Researcher: A tryptophan stands out at this site on the YbeY-like metal-dependent hydrolase from Desulfovibrio, and we start with a helical, 76-residue minibinder facing it.

Target sequence: MDECVVVVEYPAHAWLSPFAPRELAVAVRAMAHTAANLTCSTSLSVDLHLVDDAAIQFANRKYMACAGPTNVLSFPGGEGMRGILLFSLDTFGRECLLYGQEPATHILRLLAHGMGHLAGLGHGAVMDTVCAACFEAARVAVD

Starting binder: FIPFLERLERSSLIEVLEALLEQFENSDDPEAREIAEKIRYILEFLKSGVEPDDEERKKLRKYQREIYDFVRRRAQ

Predicted starting complex, target first:
Amino acid sequence: MDECVVVVEYPAHAWLSPFAPRELAVAVRAMAHTAANLTCSTSLSVDLHLVDDAAIQFANRKYMACAGPTNVLSFPGGEGMRGILLFSLDTFGRECLLYGQEPATHILRLLAHGMGHLAGLGHGAVMDTVCAACFEAARVAVD
Amino acid sequence: FIPFLERLERSSLIEVLEALLEQFENSDDPEAREIAEKIRYILEFLKSGVEPDDEERKKLRKYQREIYDFVRRRAQ
């Protein structure tokens, strides 16, 4: 049973990621397992969609009533439904250049934060703890 | 250099790369001119939307790393 799937919606931009889609699936699976354990959930099933700025900007406006592109959006699944992470390859690439973010570290931090939201967490100390654990689990898994 | 990067905070990835290209392509620094050529290569793919083959993908990732490292060093 495939708990975590990576969908490359924009193959022409996929090279912006320091990890191949298969490696990202390993990372997200490690994060989902970690988040479920720390929140005492049975499991998290996650689809990661690698998109461009246009796609994430559209979703941000339509579903969050927010303007502009962003780096990651989380759509928690209902009971028995898969959670969805949308990750903008374009915003990610831009942030690495403008803010001096090391790409491998930055992508895992963004995905870990998105995972915390999929696990039902809001901002705060619990979110910070879960994100740090997810980041470390994924970093080890793709190392 | 940092104020230059700060002015790009609301720019798209392509716009950021175009601004860096303009900054570096006629620089007195030979390393900056080499970086400019790598930026030009990346822009060709991003603007066209053509999916790179395996060799092109490796080159894009190599150039991305080199550009990132150069910009980071210059911002320090």
């Amino acid at each position: 049973m495939d708990e975590c799937v990576v969908v490359v919606e924009y193959p022409a931009h996929a090279w912006l990621s320091p990890f191949a889609p298969r490696e990202l699936a390993v990372a997200v699976r490690a994060m989902a397992h970690t988040a479920a354990n720390l929140t005492c959930s049975t499991s998290l099933s996650v689809d990661l969609h690698l998109v461009d700025d246009a796609a994430i900007q559209f979703a941000n406006r339509k579903y969050m009533a927010c303007a502009g592109p962003t780096n990651v959006l989380s759509f928690p699944g209902g009971e028995g439904m898969r959670g969805i992470l949308l990750f903008s390859l374009d915003t990610f690439g831009r942030e690495c250049l403008l803010y001096g973010q090391e790409p491998a570290t930055h992508i895992l931090r963004l995905l870990a934060h998105g995972m915390g939201h999929l696990a039902g967490l809001g901002h705060g100390a619990v979110m910070d703890t879960v994100c740090a654990a997810c980041f470390e689990a994924a970093r080890v898994a793709v190392d | 250099f940092i104020p230059f990067l700060e002015r790009l905070e609301r720019s798209s990835l392509i716009e950021v790369l175009e601004a860096l290209l303009e900054q570096f392509e006629n620089s007195d620094d030979p390393e900056a001119r080499e970086i400019a050529e790598k930026i030009r290569y990346i822009l060709e793919f991003l603007k066209s939307g053509v999916e790179p083959d395996d060799e092109e993908r490796k080159k894009l990732r190599k150039y991305q790393r080199e550009i990132y490292d150069f910009v980071r060093r210059r911002a320090q």

Modeller: That is the target's W15, bordered by the binder's third and fourth helices. The first and second helices meet the target's R94, L97 and L98, and the fourth also reaches its loop from G100 to E102. Every structure and outcome here is computed, with no affinity measurement behind it. Each design is made from the best design so far and compared with it.

Researcher: What do the binder swaps L13D and Y68L do?

Modeller: Predicted binding is far weaker. L13, in the second helix, lay against the target's L16 and R94. Y68, in the fourth, touched the target's C96 and P103 and hydrogen-bonded to the loop between them. The variant has no reliable placement, so I can't apportion blame, though a charge in place of leucine could be costly.

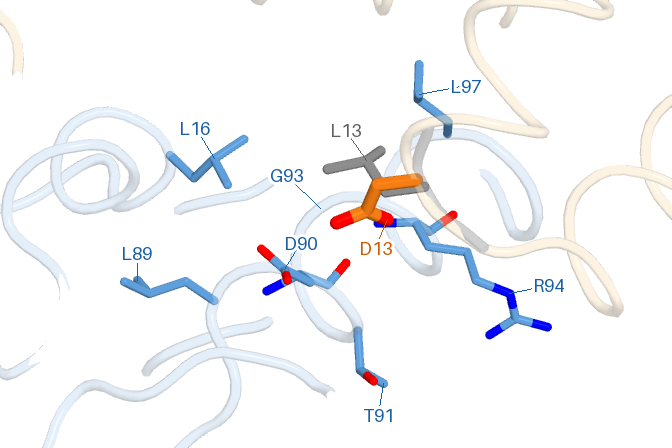
L13D overlaid on the earlier pose near the target's L16, D90 and R94, with the old side chain gray, the new one orange and target residues blue. In every panel, a dashed line is a polar contact in that particular model; a bond that most other predictions lack is treated as absent in the text.

Researcher: And I67F with Y68E?

Modeller: This design ranks far worse, again without a trustworthy pose. The binder's I67 only grazed the target's L97. Glutamate at 68 may be a poor substitute for a ring near the target's P103 and acidic E102, but the bulkier F67 could also be responsible.

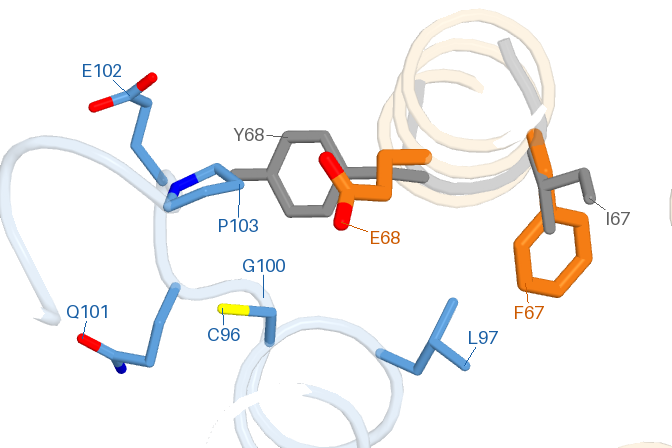
I67F and Y68E overlaid on the earlier pose beside the target's C96, L97 and G100 to P103.

Researcher: How about S11L and R57A?

Modeller: Predicted affinity is about the same, so neither swap is kept. Binder loop position 11 just brushes the target's R94 either way. In the fourth helix, A57 gives up most of arginine's contact with the target's W15, and the binder's R61 and Q64 lose hydrogen bonds to the nearby target backbone. Those interactions seem dispensable here.

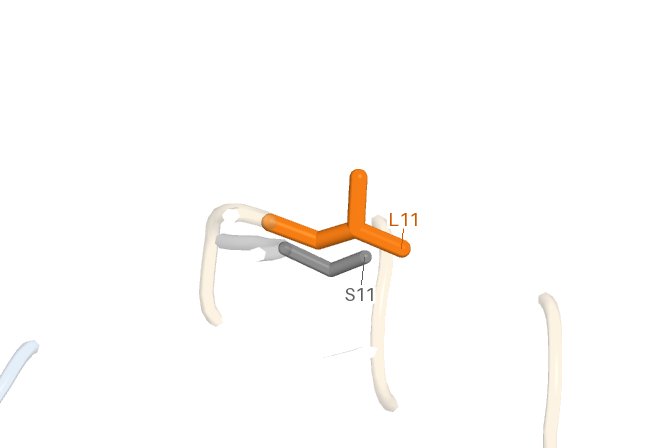
S11L, with no target residue close enough to be drawn.

Researcher: What happens with E51Q and V71M?

Modeller: The pair underperforms in silico. Binder loop residue 51 still meets the target's P11 and A12, and M71 in the fourth helix reaches the target's L97 more fully than valine did. However, the binder's L17 loses L97, and its Q64 loses the target's L16. Methionine may displace a neighbour, though the lost charge at 51 could matter too.

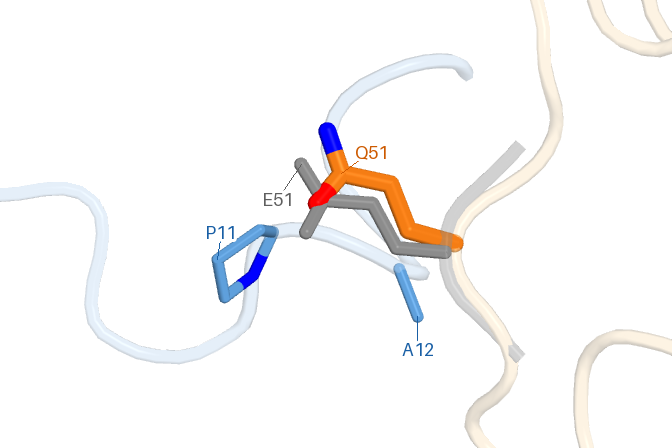
E51Q beside the target's P11 and A12.

Researcher: What about P3E and L17F?

Modeller: Predicted affinity is higher, and this becomes the best design so far. Binder position 3 has no lasting target contact either way. F17, in the second helix, keeps leucine's contact with the target's L97, and the binder's L13 gains the target's G93, although its R61 loses a hydrogen bond. A broader nonpolar side chain may fill this space better, but removing proline from the first helix could also help.

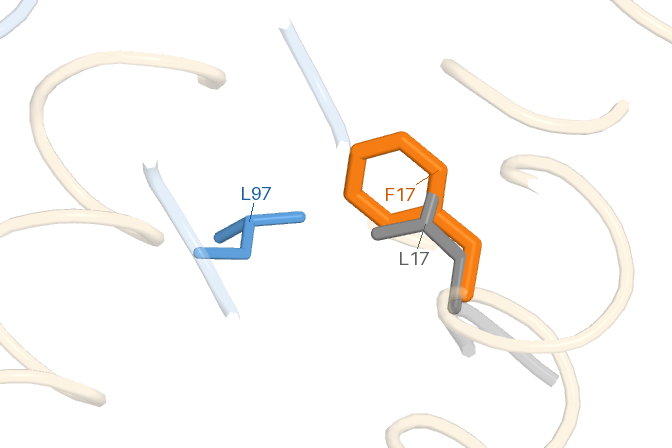
L17F beside the target's L97.

Researcher: Suppose we combine L8N, L13M and I42A.

Modeller: By the model, that is much less likely to bind. Polar N8, in the first helix, largely lets go of the target's L98. M13 keeps leucine's partners, and A42, in the third helix, still touches the target's W15. The binder's V16 and F17 lose the target's L98 and L97, respectively. Thinner nonpolar coverage is a plausible cause, with no single swap isolated.

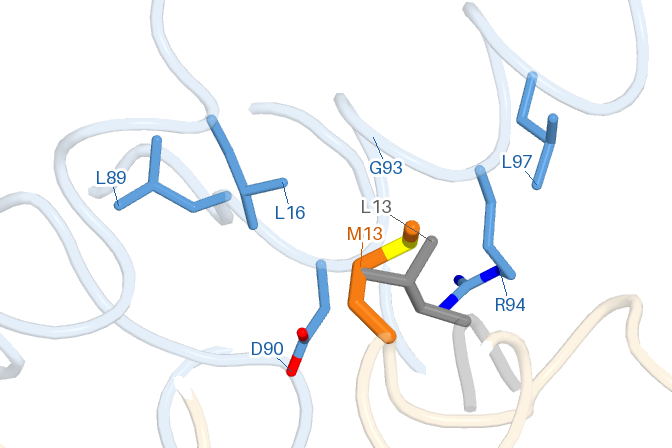
L13M among the target's L16, D90, G93, R94 and L97.

Researcher: And I42M by itself?

Modeller: It ranks worse. Methionine still lies against the target's W15, but the binder's R65 loses its salt bridge to the target's E102, and its Y68 leaves the target's Q101, while contacts form elsewhere. Perhaps a flexible, unbranched chain seats the tryptophan differently and shifts the binder.

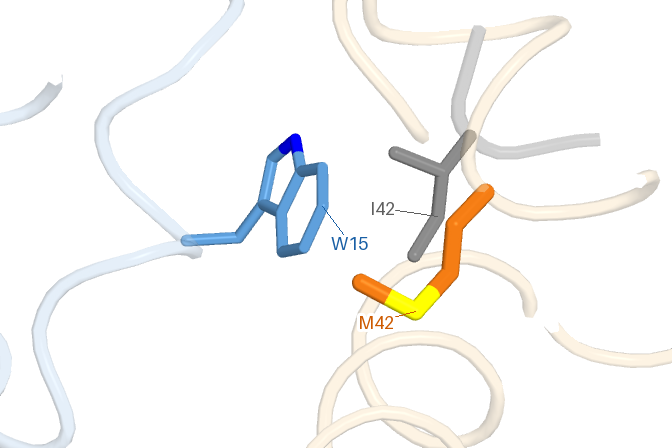
I42M beside the target's W15.

Researcher: What does L13V do?

Modeller: Predicted binding is much weaker. The binder's leucine spanned the target's L16, D90, G93 and R94, whereas valine retains only D90. Both are nonpolar, so I infer that reach and shape matter: valine is shorter and branches right beside the backbone.

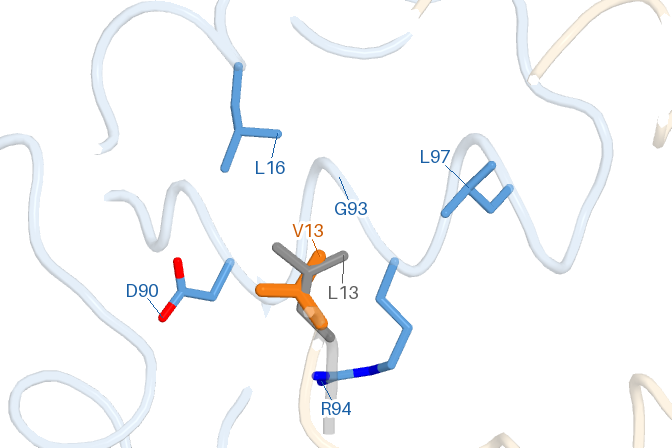
L13V near the target's L16, D90, G93 and R94.

Researcher: How does E9R fare together with I42M?

Modeller: Predicted affinity is far lower. In the first helix, E9 had a backbone hydrogen bond with the target's R94, while R9 rests against the target's Y99 instead. M42 still meets the target's W15, and the salt bridge again disappears. I42M alone cost less, so E9R appears to add a penalty, possibly by bringing positive charge near R94.

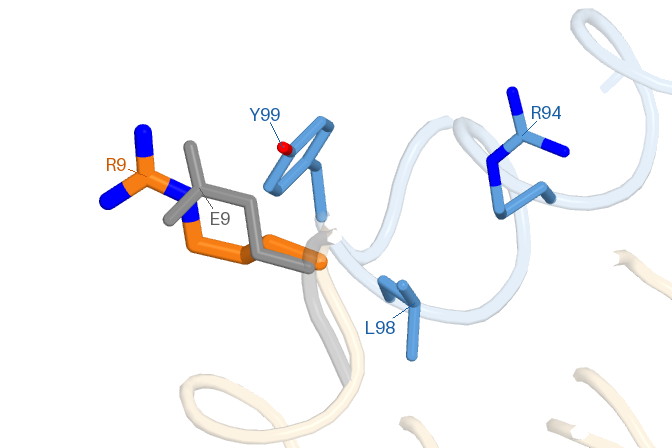
E9R near the target's R94, L98 and Y99.

Researcher: And L8F with R65I?

Modeller: They underperform in silico by a wide margin. Despite its size, the binder's F8 only skims the target's L98, where leucine sat snugly. Isoleucine at 65, in the fourth helix, cannot make the salt bridge to the target's E102 and finds no stable partner. Either loss could contribute.

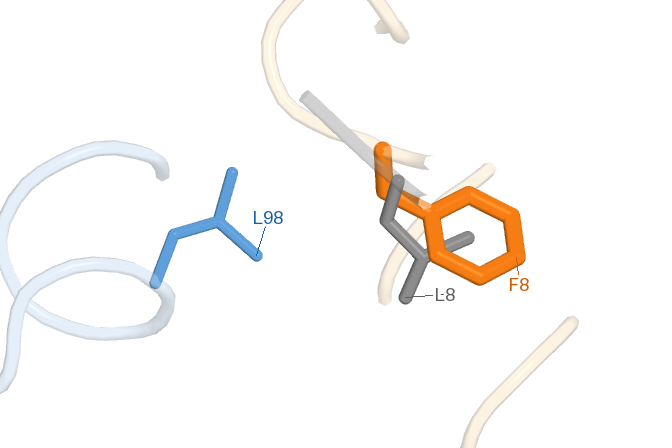
L8F beside the target's L98.

Researcher: What about G49S?

Modeller: This design is less likely to bind, by the model. Either residue in this binder loop makes only glancing contact with the target's A12, so local contacts don't explain it. Glycine may permit a turn that serine strains, which would fit distant changes such as the loss of the binder's R65 salt bridge.

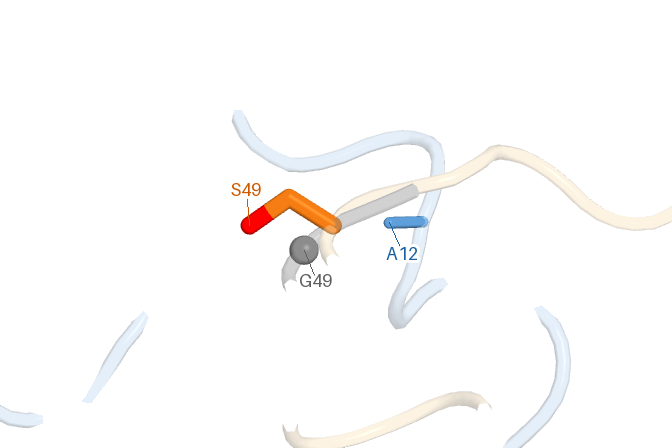
G49S near the target's A12.

Researcher: Take S11L, I42R and L46E together.

Modeller: That design ranks far worse, and its position on the target is uncertain. The binder's I42 and L46, both in the third helix, lay against the target's W15, with L46 also meeting the target's H13. S11L was tolerated in an earlier pair, so I suspect the charges placed in this nonpolar patch.

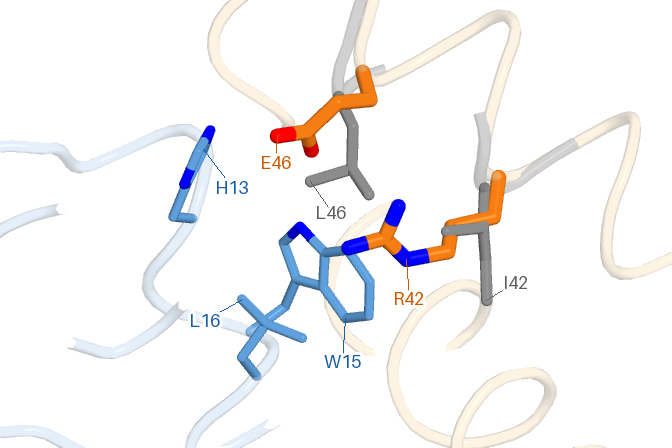
I42R and L46E overlaid on the earlier pose near the target's H13, W15 and L16.

Researcher: How do E6K, I42L and Q64N fare?

Modeller: Predicted binding is stronger, making this the best design so far. Binder position 6, in the first helix, stays clear of the target. L42 keeps a branched nonpolar group against the target's W15. The shorter N64, in the fourth helix, also stays on W15 but gives up glutamine's contact and hydrogen bond with the target's L16. The fit around the ring may improve, but the contacts don't reveal which swap helps.

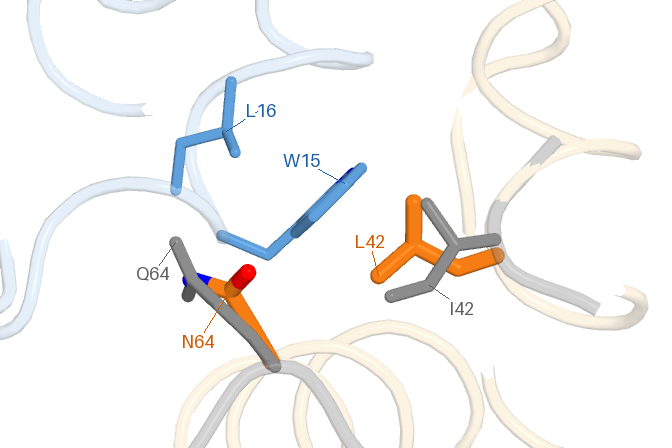
I42L and Q64N beside the target's W15 and L16.

Researcher: What follows from L42Y and E51A?

Modeller: Much lower predicted affinity. The binder's Y42 touches the target's L16 as well as W15, but its N64 loses W15 and its L13 loses the target's G93. A51 retains little of glutamate's contact with the target's P11. Tyrosine may crowd the site, though the loop swap could share the blame.

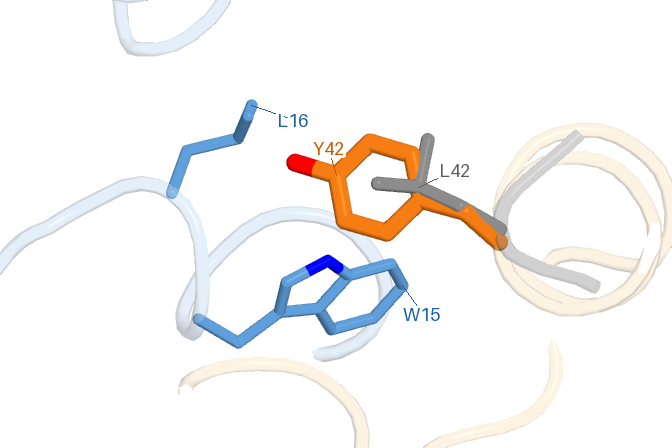
L42Y beside the target's W15 and L16.

Researcher: And L60A?

Modeller: It outperforms in silico and becomes the best design so far. Alanine, in the fourth helix, still touches the target's W15. The binder's F17 now reaches that ring too, and its R61 gains the target's P18. My inference is that the smaller side chain lets the tryptophan settle further between the helices.

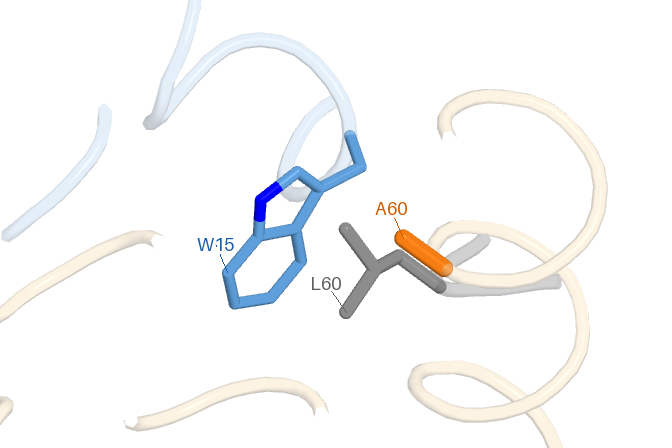
L60A beside the target's W15.

Researcher: What about P52I, A60V and R72V?

Modeller: By the model, the design is far less likely to bind. In the binder loop, proline lightly touched the target's P11 and A12, while I52 meets the target's W15, as does V60. In the fourth helix, V72 loses arginine's hydrogen bond to the target's L97 backbone and most of its contact with the target's G100. That loss, crowding at W15 or an altered loop could each matter.

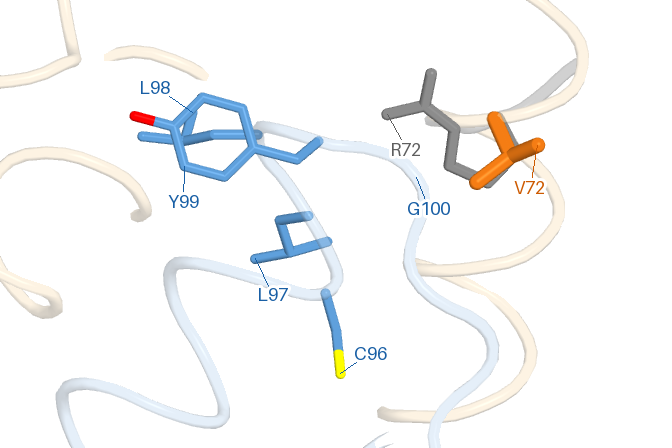
R72V near the target's L97, L98 and G100.

Researcher: What does Y68I do?

Modeller: Its ranking is essentially unchanged, so tyrosine stays. The binder's Y68 covered the target's C96 and Q101 to P103, hydrogen-bonding to the E102 backbone. Isoleucine keeps C96 and picks up the target's L97, which may compensate. The ring thus seems optional here, cautioning against blaming its loss alone for the earlier drops.

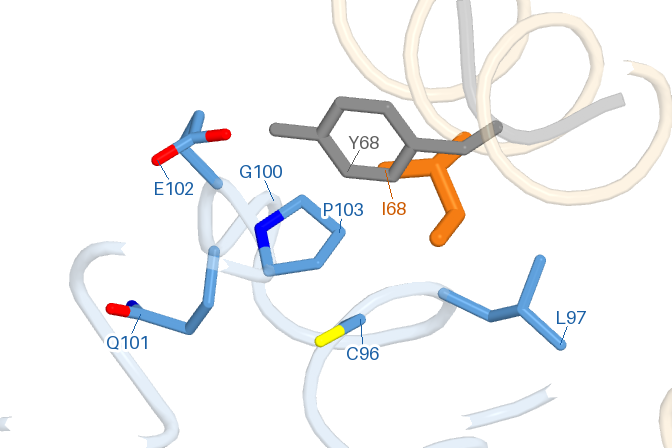
Y68I near the target's C96, L97 and G100 to P103.

Researcher: And L42K with L46Y?

Modeller: Predicted binding is far weaker. The binder's K42 trades nonpolar contact with the target's W15 for a hydrogen bond to its backbone. Y46 leaves the target's H13 and W15 for A12, and the binder's F17 loses W15 too. Other binder residues reach the ring, but apparently cannot replace the leucines.

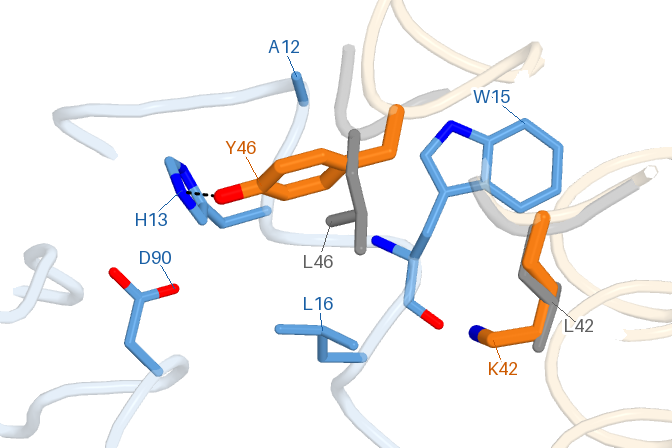
L42K and L46Y near the target's A12, H13 and W15, with the old binder overlaid on the new pose.

Researcher: What about A60V alone?

Modeller: It ranks worse. Valine still touches the target's W15, and the binder's P52 joins it, but the binder's F17 loses the ring. Leucine at 60 also lacked that F17 contact, supporting the idea that alanine leaves useful room. The drop is smaller than with P52I and R72V included, suggesting that at least one of those added a cost.

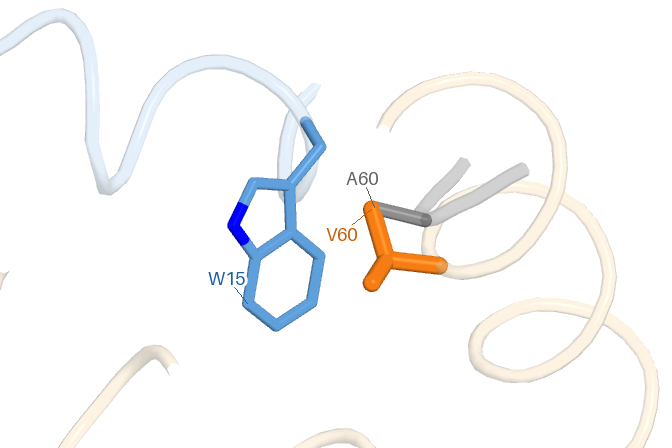
A60V beside the target's W15.

Researcher: Which design is best overall?

Modeller: The one carrying P3E, E6K, L17F, I42L, L60A and Q64N. It ranks far better than the start, and its predicted interface is confident.

Final binder: FIEFLKRLERSSLIEVFEALLEQFENSDDPEAREIAEKIRYLLEFLKSGVEPDDEERKKARKYNREIYDFVRRRAQ

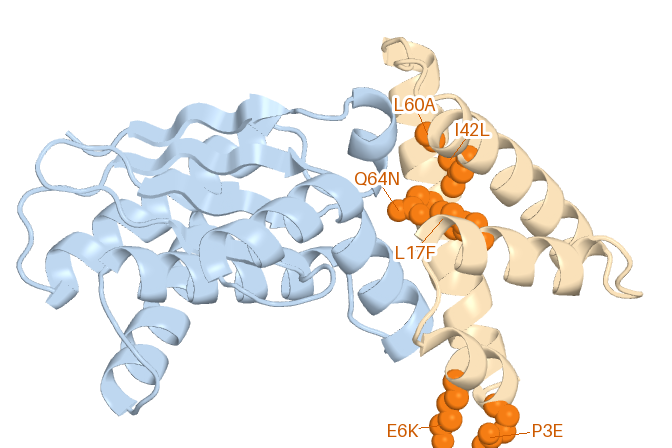
The final complex, with the target pale blue, the binder pale orange and side chains that differ from the start as orange spheres.

Researcher: So what does this target want from a binder?

Modeller: The predictions favor a fitted, mostly nonpolar pocket for the target's W15: binder leucines at 42 and 46, a small alanine at 60, and R61 and N64 alongside. The binder's F17 links that ring to the target's L97, its L5, L8 and V16 cover the target's L98, and its L13 reaches across the target's L16, D90, G93 and R94. Toward the target's G100 to P103, the favored design has R65 for a salt bridge, R72 for a backbone hydrogen bond, and tyrosine at 68, where isoleucine does about as well.

The clearest things to avoid in the binder, from single swaps, are valine at 13 or 60, methionine at 42 and serine in place of G49. Combined swaps also argue, less directly, against arginine at 9 and against charged or bulky aromatic side chains at 42 and 46.